The target is the transcription elongation factor GreAB from Myxococcota: MKKADIVAAARAQIRRDLERTRARAEETRQAATHEEARPENDKDTRGLEASYLARGQAMRAEELEEADGRLRFLALRDYGPDDPIGLAALITVEVDEDERLYFLSPVSGGLEVEVDGQRVQLITPASPVGRALVDKLEGDELDLRLAGRTRTLTITKLS

The starting design is an 87-residue minibinder: SMSPLEQFAQFYDENPDQADLSMLERLRRFLKQKIRQAREQGKSVDQIMDMLFYMVFETRDFAYEMGVTNEEVDDLFDELIRLVVRQ

Predicted complex (target, then binder):
């Protein structure tokens, strides 16, 4: 599995999310135009609502553009058994008898992609799983409280 | 001071009676509580919106890791914006 393929798949999904966000912003703009043209509209309430929705959608689009750029310029490196986990690490973890494949990304935590028929989930140093894995080594075992349950994570492969 | 993610984790731990709720519903309740608290403190609509934008930005990746889709978070965000304005 190539890390460049993980990044490319993640960026493709970010671009789809960006297209969806831009479509929502256009819908908000068009709805606001129709509301302003109708004589019985309460302009103060609906205009204010549309303004904040548009602001939120613009901020989301900026976040997605930033995420795409961060992934585009992410320095890809290889990790060996003696290397502490950092950005661009590809991590195989056993969780509750299941095997999971994580990619430590600067952004877009939770994003799932499929590469070579395998699911890879992006995690970040700021999220609970990502924070727990930073600086760990291949073979390390740790307990992590997730969704009210304590789960044992075992790092079975680092690359 | 605690980050929004740490605040959400604390909220989650302090409400064990909500363990059967989806992560999306827990996030909704957390954010609604923050909106309510800000109103009780006399914050303006603009101040509440700034807080909401910040909190959604800081919790989105965690929510996604816990199975809440980006579309679901976007819909929740729009719902909460409307809630704040309708006061």
């Amino acid at each position: 599995m190539k890390k460049a393929d993980i990044v490319a798949a993640a960026r493709a999904q970010i671009r789809r999310d960006l297209e969806r966000t831009r479509a929502r912003a256009e819908e908000t703009r068009q709805a606001a135009t129709h509301e302003e043209a109708r004589p019985e509209n309460d302009k103060d309430t609906r205009g204010l609502e549309a303004s904040y929705l548009a602001r939120g959608q613009a901020m989301r689009a900026e976040e997605l553009e930033e995420a795409d750029g961060r992934l585009r310029f992410l320095a890809l490196r290889d990790y060996g058994p003696d290397d502490p986990i950092g950005l661009a690490a590809l991590i195989t973890v056993e969780v509750d008898e299941d095997e999971r494949l994580y990619f430590l990304s600067p952004v877009s935590g939770g994003l799932e992609v499929e590469v070579d028929g395998q699911r890879v989930q992006l995690i970040t140093p700021a999220s609970p799983v990502g924070r727990a894995l930073v600086d760990k080594l291949e073979g390390d075992e740790l307990d992590l409280r997730l969704a009210g349950r304590t789960r044992t994570l075992t790092i079975t492969k680092l690359s | 001071s605690m980050s929004p993610l740490e605040q959400f984790a604390q909220f989650y731990d302090e409400n064990p009676d909500q363990a059967d709720l989806s992560m999306l519903e827990r996030l909704r309740r957390f954010l609604k509580q923050k909106i309510r608290q800000a109103r009780e403190q006399g914050k303006s609509v603009d101040q509440i919106m700034d807080m909401l934008f910040y909190m959604v930005f800081e919790t989105r990746d965690f929510a996604y890791e816990m199975g809440v889709t980006n579309e679901e978070v976007d819909d929740l965000f729009d719902e909460l914006i409307r809630l704040v304005v309708r006061q």

The target site spans a helical face around Tyr52 and Leu53, bordered by arginines, and a neighbouring patch around Gly110 and Pro128. Binder helices 1, 3 and 4 face it. All structures and outcomes here come from computation, not experiment. Each round edits the running best, initially the starting design, and is judged against it.

## Round 1

Is the binder improved by Leu5 to His, Tyr64 to Leu, Glu65 to Val and Asp74 to Arg?

Result: It appears not; predicted binding worsens greatly. His5 gains a hydrogen bond to target Arg131 and Leu64 still meets target Gly110, but Val65 loses the hydrogen bond to target Ser127. Arg74 trades a salt bridge with target Arg60 for likely repulsion from target Arg20 and Arg24, though no edit is isolated.

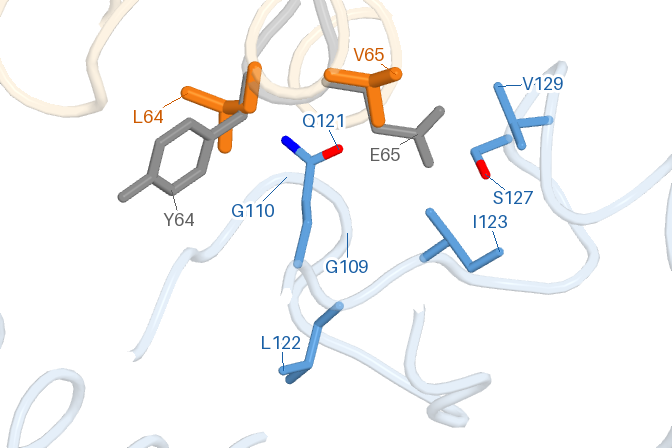
Glu65 to Val and Tyr64 to Leu, with old side chains gray, new ones orange, and target residues including Gly110 and Ser127 blue. Here and below, any dashes link polar atoms that lie close in one sampled model; the text follows the consensus of the predictions, so the two can differ.

## Round 2

Does Ile81 to Trp weaken or strengthen association with the target?

Result: It is predicted to weaken it sharply. Ile81, on helix 4, rests against target Tyr52 and Leu53, whereas the Trp variant cannot be placed reliably. The large ring probably does not fit.

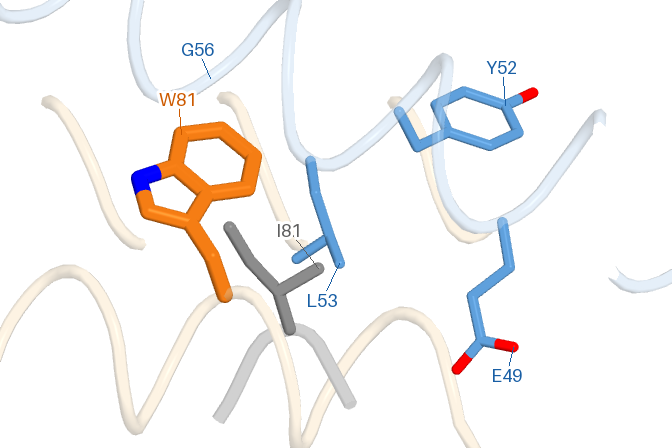
Ile81 to Trp, beside target Tyr52 and Leu53.

## Round 3

What do Asp13 to Glu and Asp61 to Phe mean for binding?

Result: Essentially unaltered predicted binding. Glu13 preserves the salt bridge to target Arg145, while Phe61 gives up a hydrogen bond to the backbone of target Gly109. New contacts elsewhere, including a salt bridge from binder Arg60 to target Glu63, may compensate.

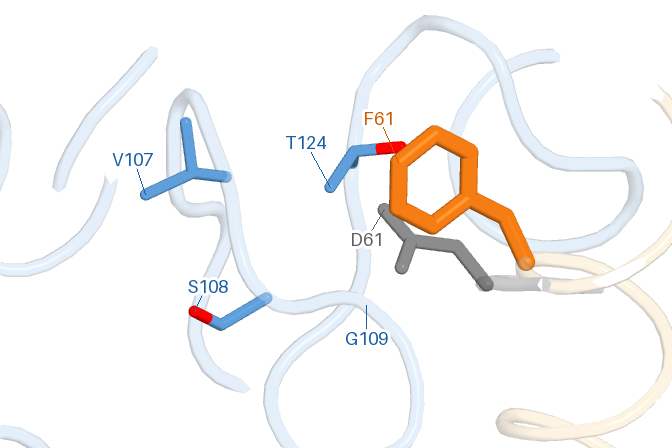
Asp61 to Phe, near target Ser108 and Gly109.

## Round 4

Does Asp78 to Glu improve the binder?

Result: It appears not; predicted binding hardly changes. Both acids reach from helix 4 to pair with target Arg24 and touch target Leu53. Glutamate's extra hydrogen bond to target Gln57 brings no evident benefit.

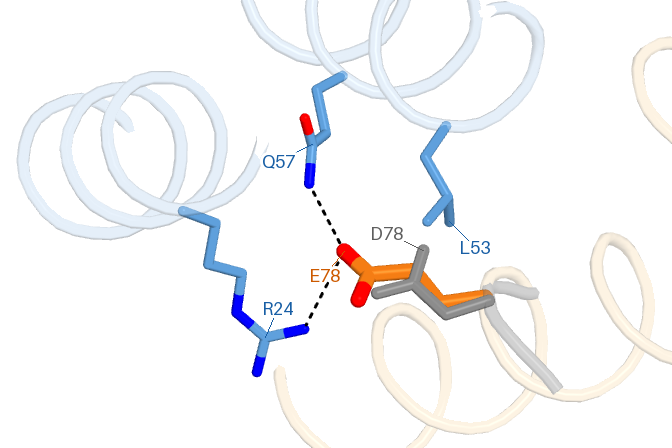
Asp78 to Glu, with target Arg24, Leu53 and Gln57.

## Round 5

Do Leu5 to Thr and Glu6 to Asp weaken or strengthen the association?

Result: They strengthen it in the model, and both enter the running best. On helix 1, Thr5 loosens the contact with target Pro128, while Asp6 forms a salt bridge to target Arg131 that Glu6 lacked. That pairing may help, but the two edits' effects cannot be separated.

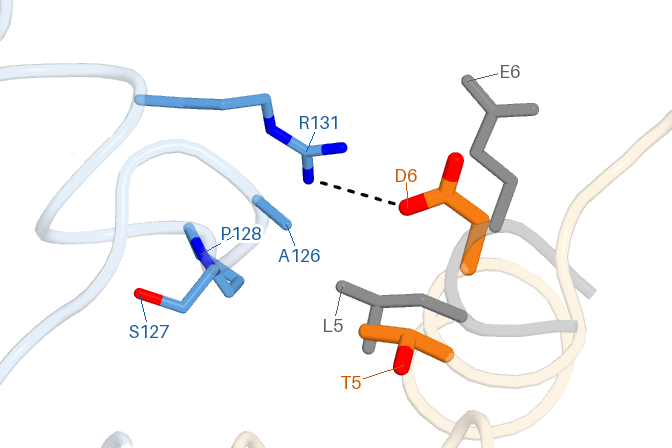
Leu5 to Thr and Glu6 to Asp, near target Pro128 and Arg131.

## Round 6

How do Asp46 to Glu and Asn70 to Met affect binding?

Result: Predicted binding stays about level. Glu46 drops the hydrogen bond to target Tyr52, while Met70 settles against target Asp17 and Leu64, where Asn70 made only glancing contacts. Loss and gain may cancel.

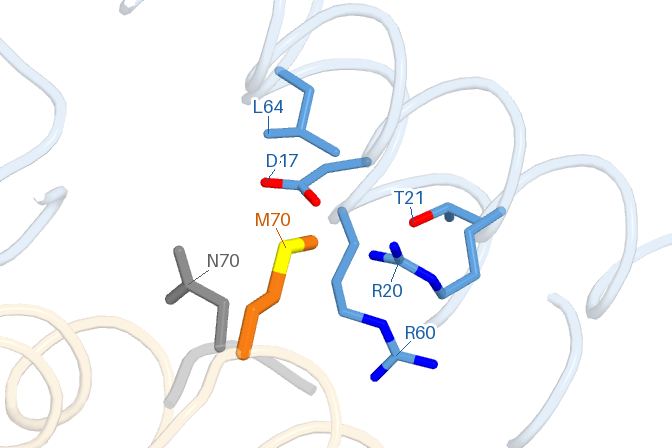
Asn70 to Met, with target Asp17 and Leu64.

## Round 7

Is the binder improved by Asp13 to Tyr, Asp46 to Leu, Phe57 to His and Ile81 to Lys?

Result: It appears not; computed binding is far poorer. The modelled complex is too uncertain to show new contacts. Plausible costs include removing the acids that engaged target Arg145 and Tyr52, and putting a charge where Ile81 supplied nonpolar packing.

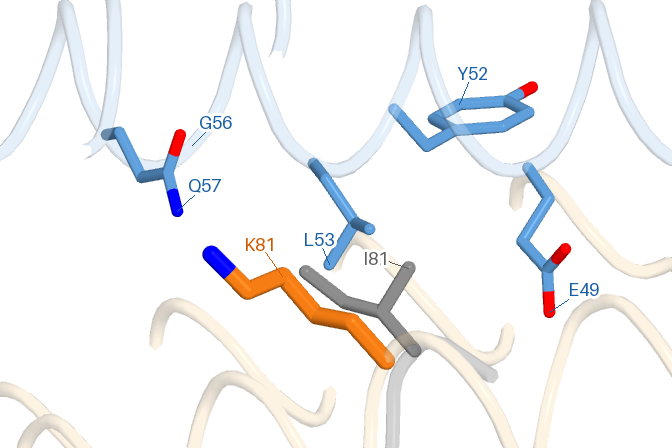
Ile81 to Lys, beside target Tyr52 and Leu53.

## Round 8

Do Asp13 to Trp and Ile81 to Tyr loosen or tighten the association?

Result: They are predicted to loosen it greatly. Trp13 lies against target Arg145 and Gly148 but cannot keep the salt bridge. Tyr81 contacts target Gly56 instead of Tyr52 and Leu53, again suggesting that a ring fits poorly here.

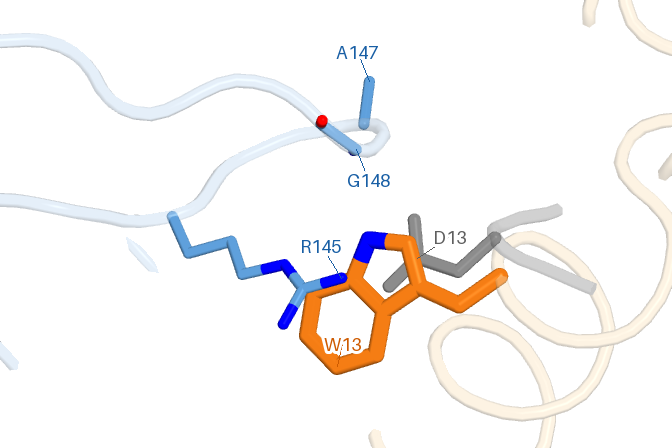
Asp13 to Trp, near target Arg145 and Gly148.

## Round 9

What is the binding consequence of Tyr64 to Val?

Result: Enhanced predicted binding, so Val64 joins the running best. This helix 3 position keeps its contact with target Gly110 and gives up target Leu111, while binder Glu65 gains packing against target Gly109. A compact side chain may let the helix sit better on these glycines.

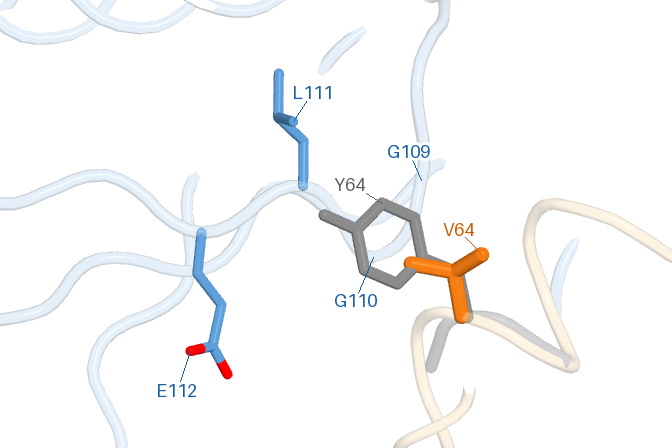
Tyr64 to Val, with target Gly109, Gly110 and Leu111.

## Round 10

Do Val45 to Met, Arg60 to Leu, Val64 to Ile and Ile81 to Phe improve the binder?

Result: It appears not; predicted binding falls steeply. Met45 adds contact with target Leu48, Leu60 removes a positive charge beside target Arg60, and Ile64 stays on target Gly110. Phe81, however, loses target Tyr52 and only grazes Leu53, making it the likeliest cause, though an unproven one.

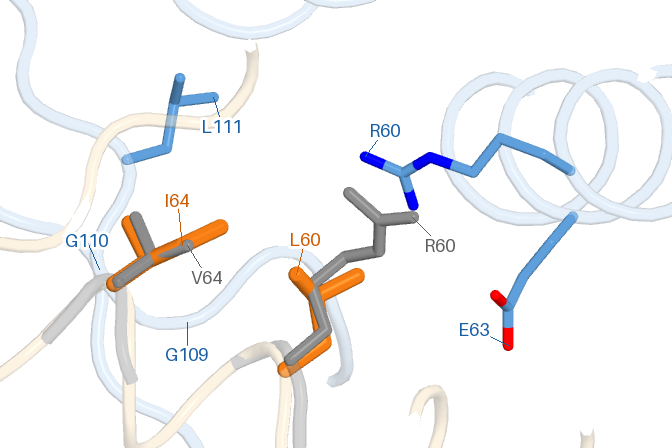
Val64 to Ile and Arg60 to Leu, near target Gly110 and Arg60.

## Round 11

Does Thr5 to Val weaken or strengthen the association?

Result: Neither, by the prediction. In the running best, Thr5 rests on target Pro128, and similarly shaped valine does likewise, so the hydroxyl seems unimportant.

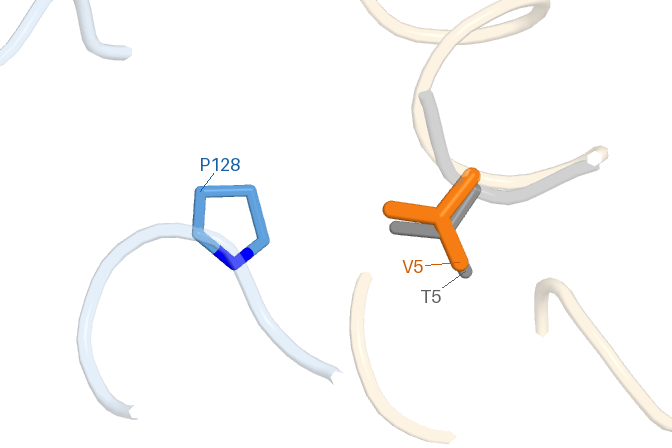
Thr5 to Val, beside target Pro128.

## Round 12

How does binding respond to Asp6 to Trp, Asp61 to Leu, Glu65 to Met and Val85 to Phe?

Result: Predicted binding is greatly reduced. Replacing the three acids removes the salt bridge to target Arg131 and hydrogen bonds to target Gly109 and Ser127. Phe85 adds contact with target Thr45, but packing is lost elsewhere, and the damage may be cumulative.

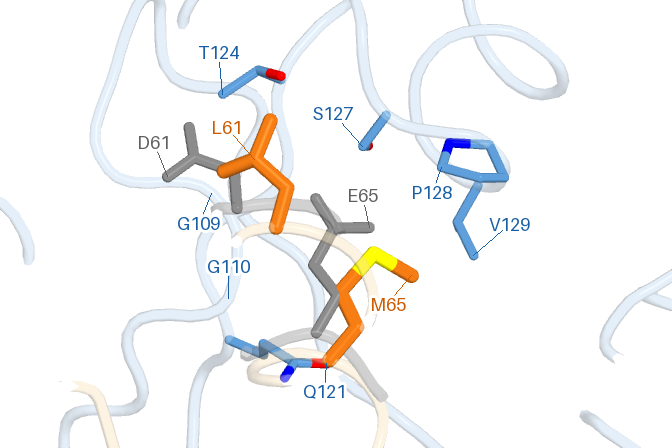
Glu65 to Met and Asp61 to Leu, near target Gly109, Ser127 and Val129.

## Round 13

Is the binder improved by Thr5 to Leu, Ala9 to Leu, Phe77 to Gln and Arg86 to Tyr?

Result: It appears so; predicted binding strengthens, and all four are carried forward. Leu9 takes over packing against target Pro128 from position 5, while Gln77 only brushes target Gly56, which Phe77 covered. Tyr86 replaces a salt bridge to target Glu49 with a hydrogen bond and lies against target Thr45 and Glu49. The added packing may explain the gain, but credit belongs to the set.

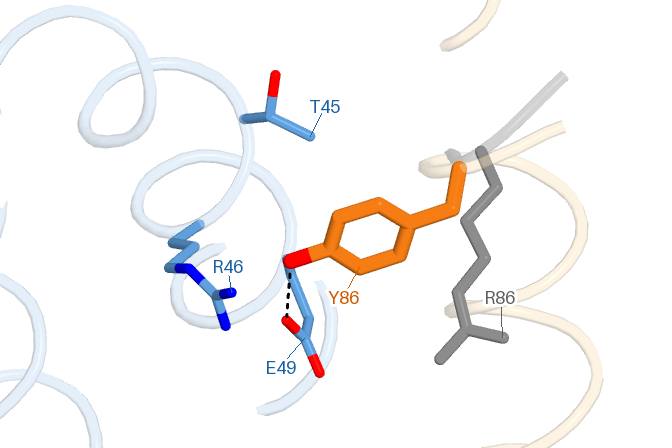
Arg86 to Tyr, with target Thr45 and Glu49.

## Round 14

Does Asp6 to Glu loosen or tighten the association?

Result: It does neither appreciably in the model. The salt bridge to target Arg131 disappears, as does the contact between binder Leu9 and target Pro128. The contacts do not explain the tie, which suggests neither is essential.

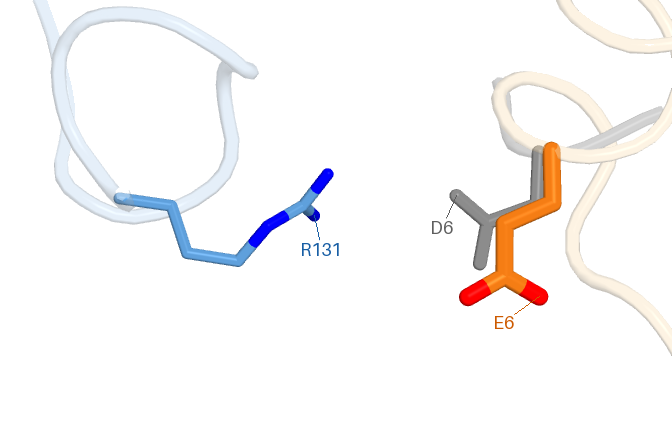
Asp6 to Glu, near target Arg131.

## Round 15

What follows for binding from Asp6 to Glu, Glu25 to Gly, Asp61 to Glu and Val64 to Tyr?

Result: Reduced predicted binding. Glu6 again loses target Arg131, and Glu61 shifts its hydrogen bonding from target Gly109 to Thr124 and Ser127. Tyr64 regains target Leu111 but reverses the favorable edit of round 9, a likely cost. Position 25 makes no lasting target contact, though glycine could destabilize helix 2.

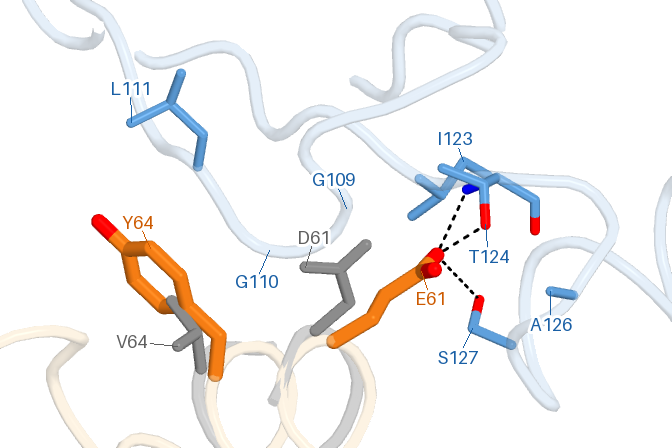
Asp61 to Glu and Val64 to Tyr, near target Leu111, Thr124 and Ser127.

## Round 16

Does Asp46 to Glu improve the binder?

Result: It appears not; predicted binding is much the same. Here, either acid on helix 3 hydrogen-bonds to target Tyr52 and pairs with target Arg55, so the extra length seems tolerated.

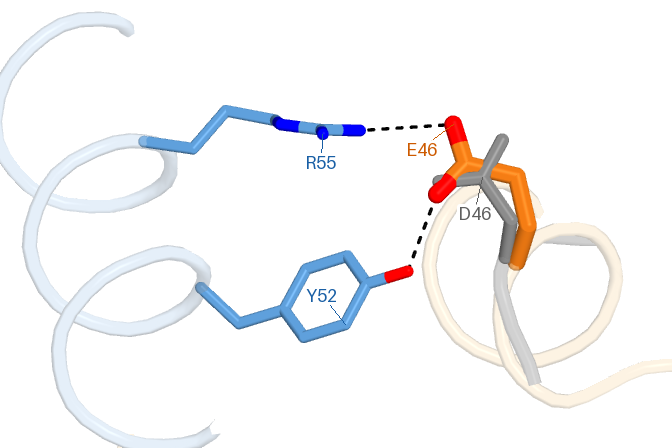
Asp46 to Glu, with target Tyr52 and Arg55.

## What the predictions favor

The overall best carries Glu6 to Asp, Ala9 to Leu, Tyr64 to Val, Phe77 to Gln and Arg86 to Tyr, with position 5 back at leucine. It is predicted to bind far better than the start.

Its sequence is: SMSPLDQFLQFYDENPDQADLSMLERLRRFLKQKIRQAREQGKSVDQIMDMLFYMVFETRDFAVEMGVTNEEVDDLQDELIRLVVYQ

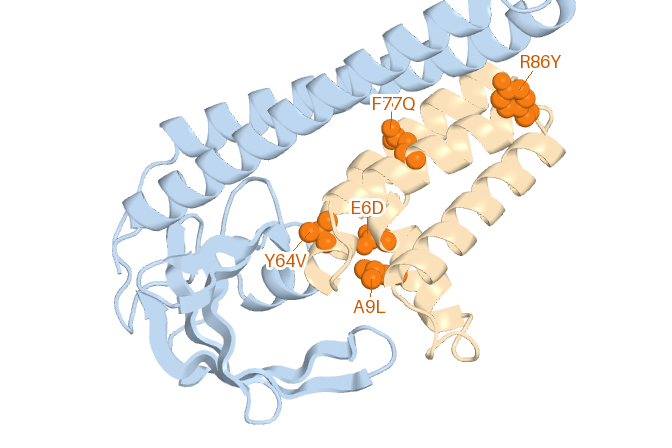
The final complex, with the target pale blue, the binder pale orange and side chains that differ from the start as orange spheres.

The predictions favor a nonpolar centre, with binder Val45, Met49, Phe53 and Ile81 gathered around target Tyr52. Position 81 is best left as isoleucine: every variant with a ring or lysine there fares far worse, although only Trp is tested alone. Compact valine is preferred to tyrosine at binder position 64. Leu9 against target Pro128 and Tyr86 against target Glu49 are favored as part of a group.

Around this centre, the models favor binder acids facing target arginines: Asp13 with Arg145, Asp46 and Asp50 with Arg55, and Asp75 and Asp78 with Arg24. Glutamate appears to serve equally at binder positions 13, 46 and 78. Evidence from combined edits also argues against a positive charge at binder position 74, against a nonpolar replacement for Glu65, which hydrogen-bonds to target Ser127, and against stripping several interface acids at once.